# Fitting a nanobody to a Weissella DUF956 protein

A phenylalanine sits on a short loop of the target, a DUF956 family protein from Weissella, with a leucine, a tyrosine and an arginine close by. The binder is a 118-residue nanobody. Every structure here, and every gain, loss or tie, is a computational estimate rather than a measurement.

Target: MIMAQALNSKILLSGNANAMMSPVNIQQGKMYYGDRGMEFRANTRGGYIQIPWKSVKSVSMEIILKFYYRGFFVTTTDGKTFEFVGGKAKQAVNVFRDHLKPEQIMRRKGVMERKRK

Starting nanobody: QVKLEESGGGLVQAGGSLRLSCAASGRTFEIIVSGWFRQTPGKERELVAAIASDDGKKHYADSVKGRFTISRDNAKSTVYLQMNSLKPEDTAVYYCAALHQLGSDLYWGPGTQVTVSS

Predicted starting complex, target first:
């Protein structure tokens, strides 16, 4: 496996996170937010995900019970969507605001707000 | 995997106090948010209070701020709702709820009745 070149030259924020690849493929790792984008690195040989800020179409923050930032979804300009849980999501909003336009930062209704009928 | 059971409900006079408890069993170490909801007949459940397991941050509905306090005892896997200055409009079935770290839905308890008389 070739180590990917570092996306960021300066790290602004980091935190433990899970990348929710599928219901049976959850990769534990660490999220890094920096000058050029966000980067998830798995704790094991699960891989990494690098998303430059310019590749972000939108981020949708998942807020539970109206106050708890569980994580967020990133939609890239090529249409892919990634779900990250943890990663200091509440603090990450400030980094997103510094690098994204306001209309790119959304709030997704969480589990509680998507009521079952 | 996670089972919730409320206790502490009952009949109390207006102005009185009750303390609800929600005992969790099973895989409780992975619970990230716990809360209390209440429901009256014909209405949807409403959030009363919630607490995050990681930093203890709390959230309250406006109707209960200053009167109710949520707290958590991690050692006992138990969440409490201290209800003071009770009013007849607080009468409801109170449900404990918890969110598992990897889950997308809440676990619910069976509920406990709180009745506040004039």
């Amino acid at each position: 496996m070739i180590m990917a070149q570092a996306l960021n030259s300066k790290i602004l924020l980091s935190g433990n996170a899970n990348a929710m690849m599928s219901p049976v493929n959850i990769q534990q790792g660490k999220m890094y937010y920096g000058d050029r984008g966000m980067e998830f690195r798995a704790n094991t040989r699960g891989g990494y995900i690098q998303i430059p800020w310019k590749s972000v179409k939108s981020v949708s923050m998942e807020i539970i019970l109206k106050f708890y930032y569980r994580g967020f979804f990133v939609t890239t300009t090529d249409g892919k969507t990634f779900e990250f849980v943890g990663g200091k999501a509440k603090q990450a909003v400030n980094v997103f605001r510094d690098h994204l336009k306001p209309e790119q930062i959304m709030r997704r209704k969480g589990v509680m707000e998507r009521k079952r009928k | 995997q996670v089972k919730l059971e409320e206790s502490g409900g009952g009949l109390v006079q207006a102005g009185g106090s009750l303390r609800l408890s929600c005992a969790a069993s099973g895989r409780t170490f992975e619970i990230i948010v716990s809360g209390w909801f209440r429901q009256t007949p014909g209405k949807e459940r409403e959030l009363v209070a919630a607490i995050a397991s990681d930093d203890g941050k709390k959230h309250y509905a406006d109707s209960v701020k200053g009167r109710f306090t949520i707290s958590r005892d991690n050692a006992k896997s138990t969440v409490y709702l201290q209800m003071n200055s009770l009013k007849p409009e607080d009468t409801a079935v109170y449900y404990c709820a918890a969110l598992h770290q990897l889950g997308s839905d809440l676990y619910w308890g069976p509920g406990t009745q709180v009745t506040v008389s004039s």

Numbering runs sequentially along each chain, without an antibody scheme. Initially, the binder's CDR1 and CDR2 gather around target L65, F67 and Y68, its framework F37 and L47 also meet L65, and CDR3 reaches target I64, R70, V111 and M112. Each round makes swaps in the parent, the best design so far.

## Round 1

The swaps are D to Y at position 54 in CDR2 and L to I at position 99 in CDR3. D54 grazes target Y68, and L99 rests against target I64. The predicted consequence is that binding worsens. No reliable pose emerges, so contacts cannot explain the loss, and the starting design stays.

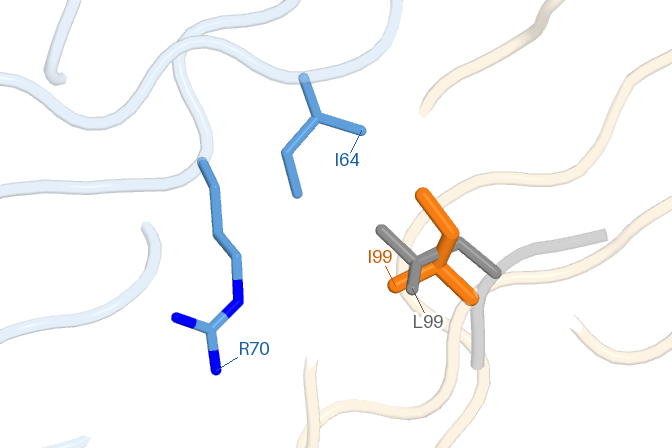
L to I at position 99 near target I64 and R70, with the old side chain gray, the new one orange and target residues blue. Each close-up shows one of several predicted models, with close polar atoms joined by dashes; the description keeps to bonds found in a majority of the models.

## Round 2

CDR3 takes L to V at position 99 and H to T at position 100. L99 contacts target I64, while H100 has no steady partner. Introduce both and predicted binding improves, making this the parent.

V99 keeps I64, and T100 brushes target R70. Binder G103 loses its backbone hydrogen bond to R70, but binder I32 gains contact with R70, V33 with I64, and D54 hydrogen-bonds to target Y68. Smaller side chains may let the loops settle differently, though neither swap is isolated.

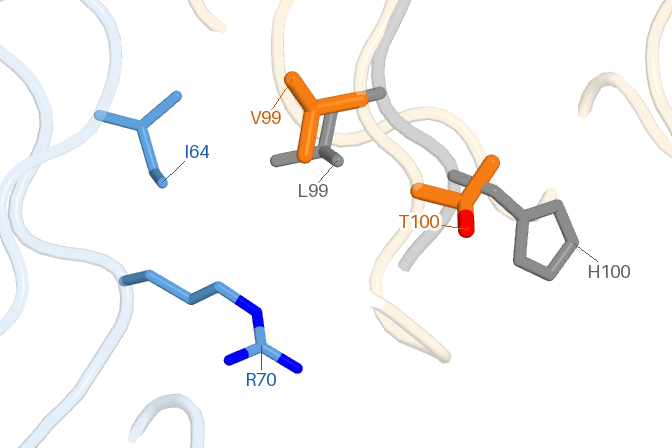
L to V at position 99 and H to T at position 100, beside target I64 and R70.

## Round 3

This round combines K to S at position 57, Q to I at position 101 and S to P at position 104. K57 leans on target F67, Q101 has a backbone hydrogen bond to target R70, and S104 skims target E62, V111 and R114. Judged against the parent, the modelled hold is firmer, and all three carry forward.

S57 only grazes F67, I101 keeps the backbone bond, and P104 settles against V111. Proline may stiffen CDR3 usefully, but the credit cannot be divided.

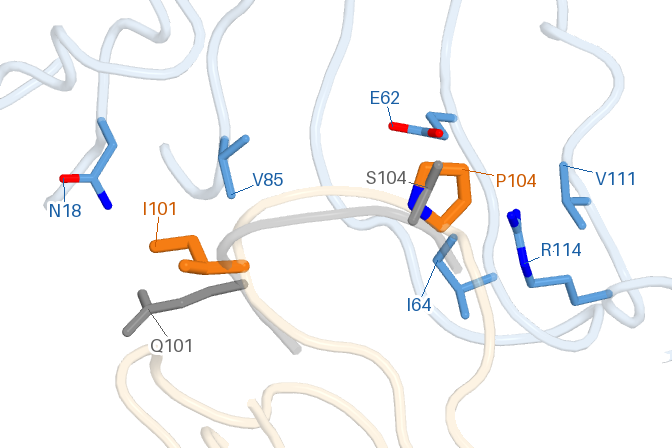
Q to I at position 101 and S to P at position 104, with target N18, E62, V111 and R114.

## Round 4

Next come I to V at position 32 and L to N at position 106, whose old side chains lie against target R70 and M112, respectively. The computed outcome is strongly negative for binding, and the parent stays.

V32 meets target Y68 instead. N106 keeps M112, contacts target V111 and hydrogen-bonds to its backbone. That bond may not repay burying an amide or shortening residue 32.

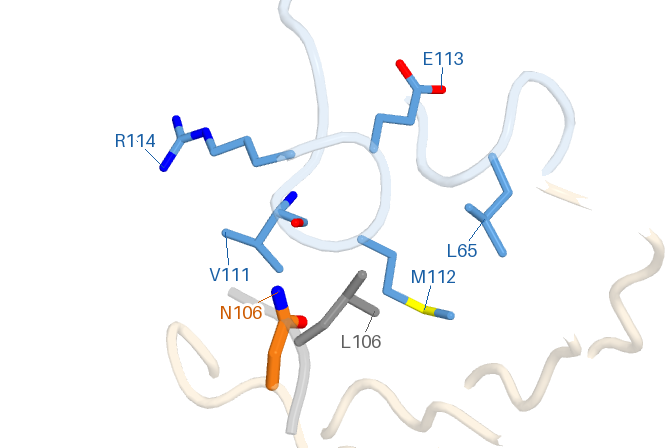
L to N at position 106, near target L65, V111 and M112.

## Round 5

Here the swaps are I to D at position 51 and T to N at position 100. I51 hardly reaches target F67, and T100 hardly reaches target R70. This variant is predicted to bind worse and is dropped.

Both contacts remain marginal and explain little. Position 51 usually faces a nanobody's core, where a charge could be costly.

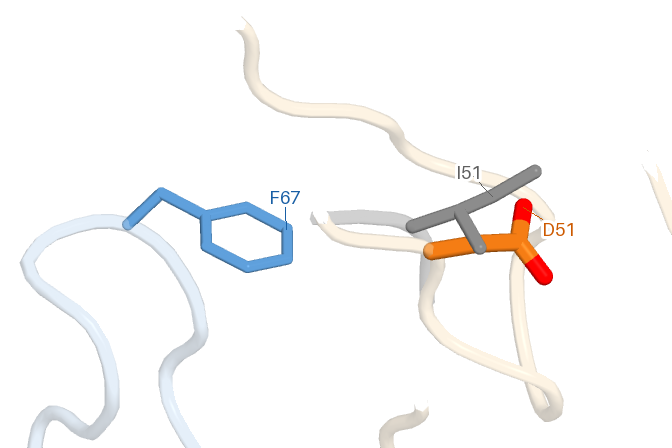
I to D at position 51, with target F67.

## Round 6

Each CDR changes: F to A at position 29, A to L at position 52 and L to F at position 102. F29 brushes target I26, A52 sits against target F67 and Y68, and L102 makes a backbone hydrogen bond to target R70. Computationally, this binder compares very unfavorably with the parent, which stays.

There is no dependable pose to inspect. Leucine might crowd the two rings, but either other swap could be responsible.

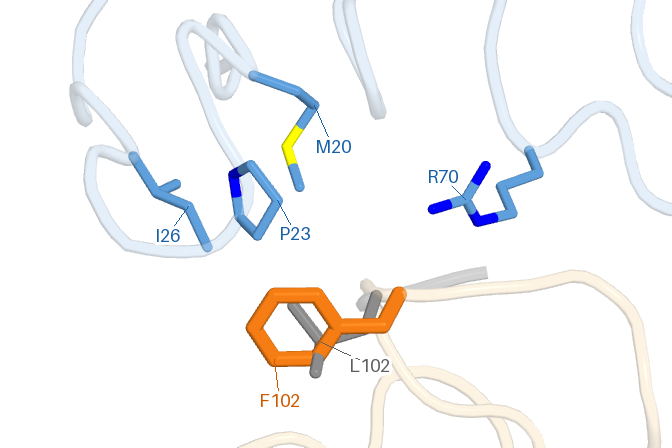
L to F at position 102, with target M20, P23, I26 and R70.

## Round 7

The pair is I to L at position 32 and H to W at position 59. I32 touches target R70, and H59 touches target F67. With these swaps predicted binding holds about level, so the parent is retained.

L32 adds target Y68 and W59 adds target K66, while binder D54 loses both its packing and its hydrogen bond with Y68. The gains and losses may cancel.

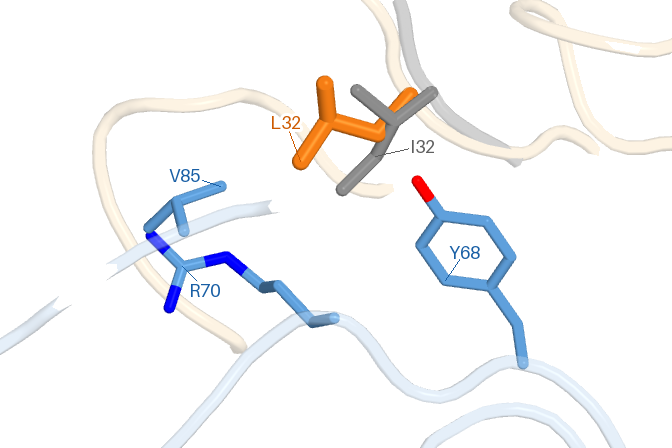
I to L at position 32, beside target Y68, R70 and V85.

## Round 8

The swaps are D to Q at position 54 and I to T at position 101. D54 touches and hydrogen-bonds to target Y68, and I101 has the backbone bond to target R70. Make both and you get a decline in predicted binding; neither is kept.

Q54 scarcely meets Y68, and binder V33 leaves target I64. T101 preserves the backbone bond, so the cost may lie in those lost contacts or in threonine's smaller nonpolar surface.

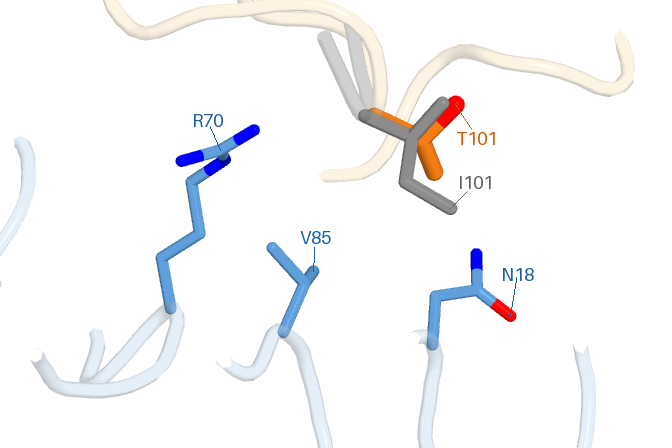
I to T at position 101, with target N18, R70 and V85.

## Round 9

CDR3 receives V to N at position 99 and G to A at position 103. V99 rests on target I64, and G103 grazes target R70. Against the parent, the modelled grip is looser, and the variant is set aside.

N99 keeps I64 and hydrogen-bonds to R70, while A103 stays peripheral. Despite further gains elsewhere, binder V33 loses target Y68 and binder A52 loses target F67. New polar bonds seem a poor trade for that packing.

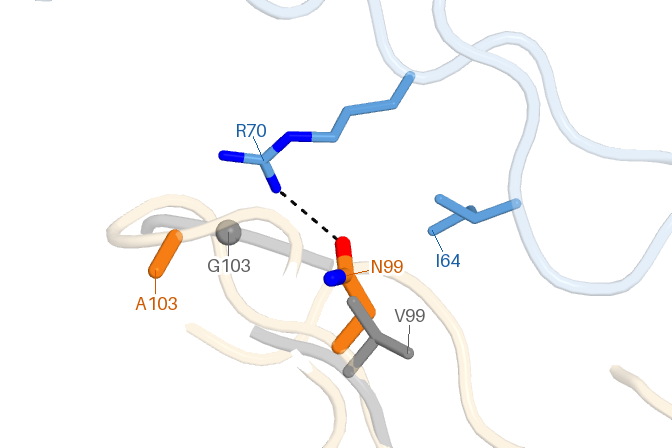
V to N at position 99 and G to A at position 103, near target I64 and R70.

## Round 10

Now it is I to H at position 32 and I to H at position 101. Both isoleucines meet target R70, the first by packing and the second through a backbone hydrogen bond. The calculation comes out heavily against binding, and the parent stands.

No trustworthy pose results. Polar rings may fit poorly where aliphatic chains flank the arginine, but that is conjecture.

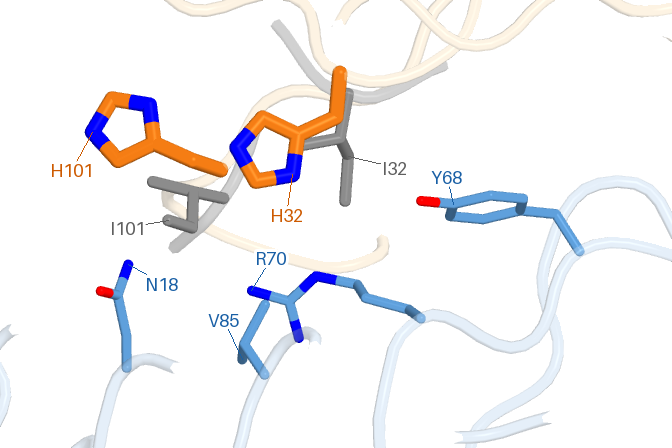
I to H at positions 32 and 101, with target N18, Y68, R70 and V85.

## Round 11

This round pairs K to L at position 58 with V to M at position 99. K58 skims target F67, and V99 contacts target I64. The upshot is weaker predicted binding, so the parent remains.

L58 stays marginal. M99 spans target I64 and Y68, and binder S57 gains F67, but binder V33 loses I64, and both V33 and binder L47 lose target L65. The longer methionine may prop the surfaces apart.

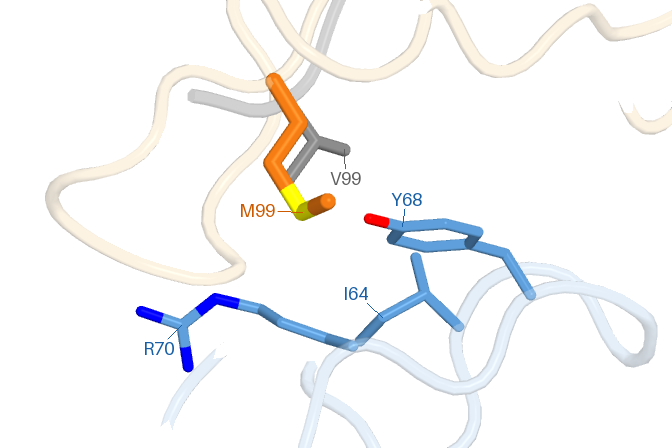
V to M at position 99, beside target I64, Y68 and R70.

## Round 12

I to L at position 32 returns, with G to S at position 103. I32 lies against target R70, which G103 only brushes. In the computation this binder compares favorably with the parent and replaces it.

L32 covers target Y68 and R70, while S103 remains peripheral. Binder T100 gains a backbone hydrogen bond to R70, and binder P104 now rests against it. Since L32 is also part of the tie in round 7, its partner swap seems to matter, perhaps through the shape of CDR3.

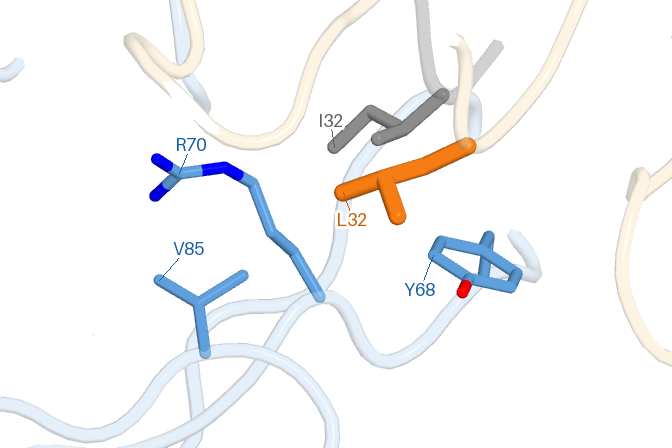
I to L at position 32, with target Y68, R70 and V85.

## Round 13

The swaps are V to E at position 99 and I to P at position 101. V99 touches target I64; I101 now contacts target N18 besides its backbone bond to target R70. Their predicted effect is that binding worsens sharply, and both are discarded.

E99 keeps I64 and forms a salt bridge with R70. P101 retains the backbone bond but loses N18, binder T100 and P104 let go of R70, and P104 also leaves target E62. A partly buried charge or a proline-distorted loop could outweigh the salt bridge.

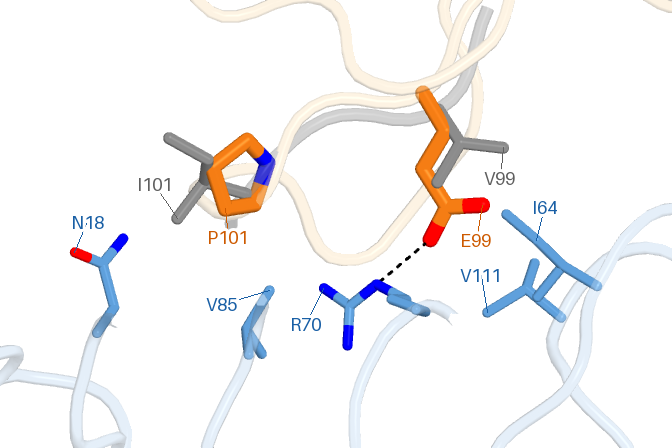
V to E at position 99 and I to P at position 101, near target N18, I64 and R70.

## Round 14

Next are L to N at position 32 and D to L at position 54. L32 lies across target Y68 and R70, while D54 by now only grazes Y68. Put them in and expected binding falls steeply, leaving the parent in place.

The complex cannot be placed with confidence. Losing leucine's nonpolar surface at 32 is a plausible cause, though unconfirmed.

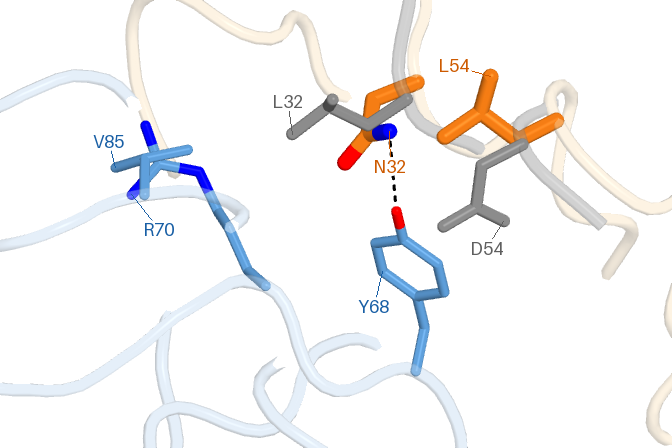
L to N at position 32 and D to L at position 54, with target Y68, R70 and V85.

## Round 15

This variant carries V to N at position 33 and A to V at position 50. V33 nestles among target L65, F67 and Y68, and A50 touches F67. Its modelled hold is far looser than the parent's, and it is dropped.

Without a credible pose, the reason is uncertain. An amide amid three largely hydrophobic side chains looks costly, although branching at 50 could also interfere.

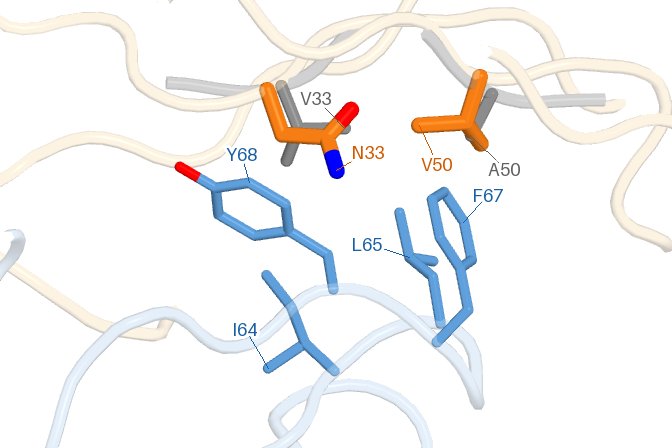
V to N at position 33 and A to V at position 50, beside target I64, L65, F67 and Y68.

## Round 16

The pair is A to S at position 50 and I to T at position 101. A50 contacts target F67, and I101 engages target N18 and R70. Computed against the parent, the result is strongly negative for binding, and neither swap survives.

S50 meets target L65 instead of F67. T101 keeps the backbone bond but loses N18, and binder P104 loses target E62. Both swaps add hydroxyls where nonpolar packing may be preferred.

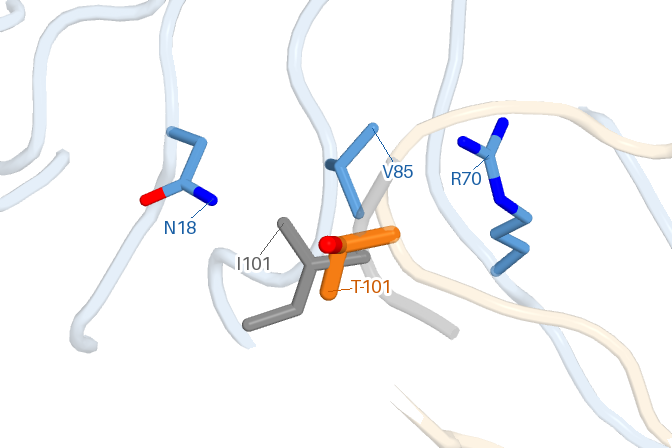
I to T at position 101, near target N18, R70 and V85.

## Round 17

CDR2 takes A to W at position 50 and H to W at position 59, where both old residues rest on target F67. This variant is predicted to bind better and becomes the parent.

W50 covers target L65, F67 and Y68 and hydrogen-bonds to the L65 backbone. W59 lies along target K66 and F67, while binder V33 gives up F67. The broad indoles probably enclose the loop more fully, though neither is tested alone.

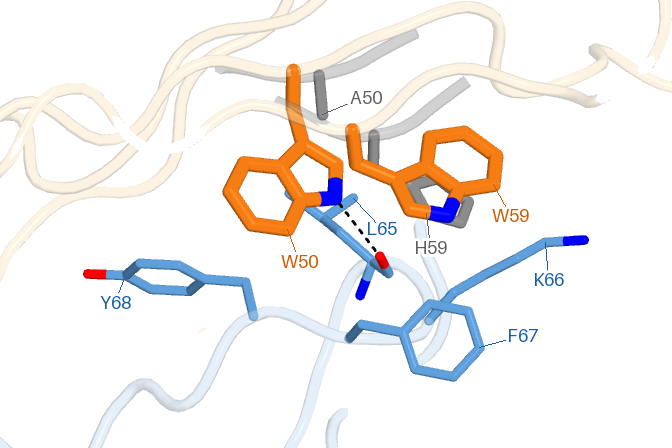
A to W at position 50 and H to W at position 59, with target L65, K66, F67 and Y68.

## What the target wants

The best design is that of round 17, with predicted binding far better than the start and a moderately confident interface. It carries the new residues L32, W50, S57, W59, V99, T100, I101, S103 and P104.

Final nanobody: QVKLEESGGGLVQAGGSLRLSCAASGRTFEILVSGWFRQTPGKERELVAWIASDDGSKWYADSVKGRFTISRDNAKSTVYLQMNSLKPEDTAVYYCAAVTILSPDLYWGPGTQVTVSS

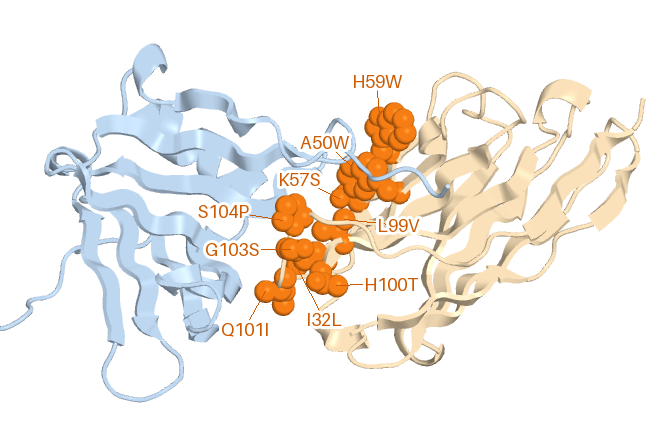
The final complex, with the target pale blue, the binder pale orange and side chains that differ from the start as orange spheres.

The predictions favor a nonpolar cradle for the target's stretch from I64 to Y68. In the binder, that means tryptophans at 50 and 59, leucine at 32, compact V33 and A52, and framework F37 and L47 against target L65. Valine suits 99; variants with isoleucine, methionine, asparagine or glutamate there all fare worse, although each carries a second swap.

At target R70, the favored arrangement is packing from binder L32 and P104 plus a backbone hydrogen bond from I101, which also contacts target N18. In the final model, binder E44 and D105 form salt bridges with target K115 and R114, respectively, though no swap tests them.

The predictions discourage polar replacements at binder positions 32, 33, 51, 99, 101 and 106, with the caution that all arrive alongside other swaps. Variants that gain a hydrogen bond or salt bridge at 99 or 106 while losing packing elsewhere are consistently predicted to bind worse.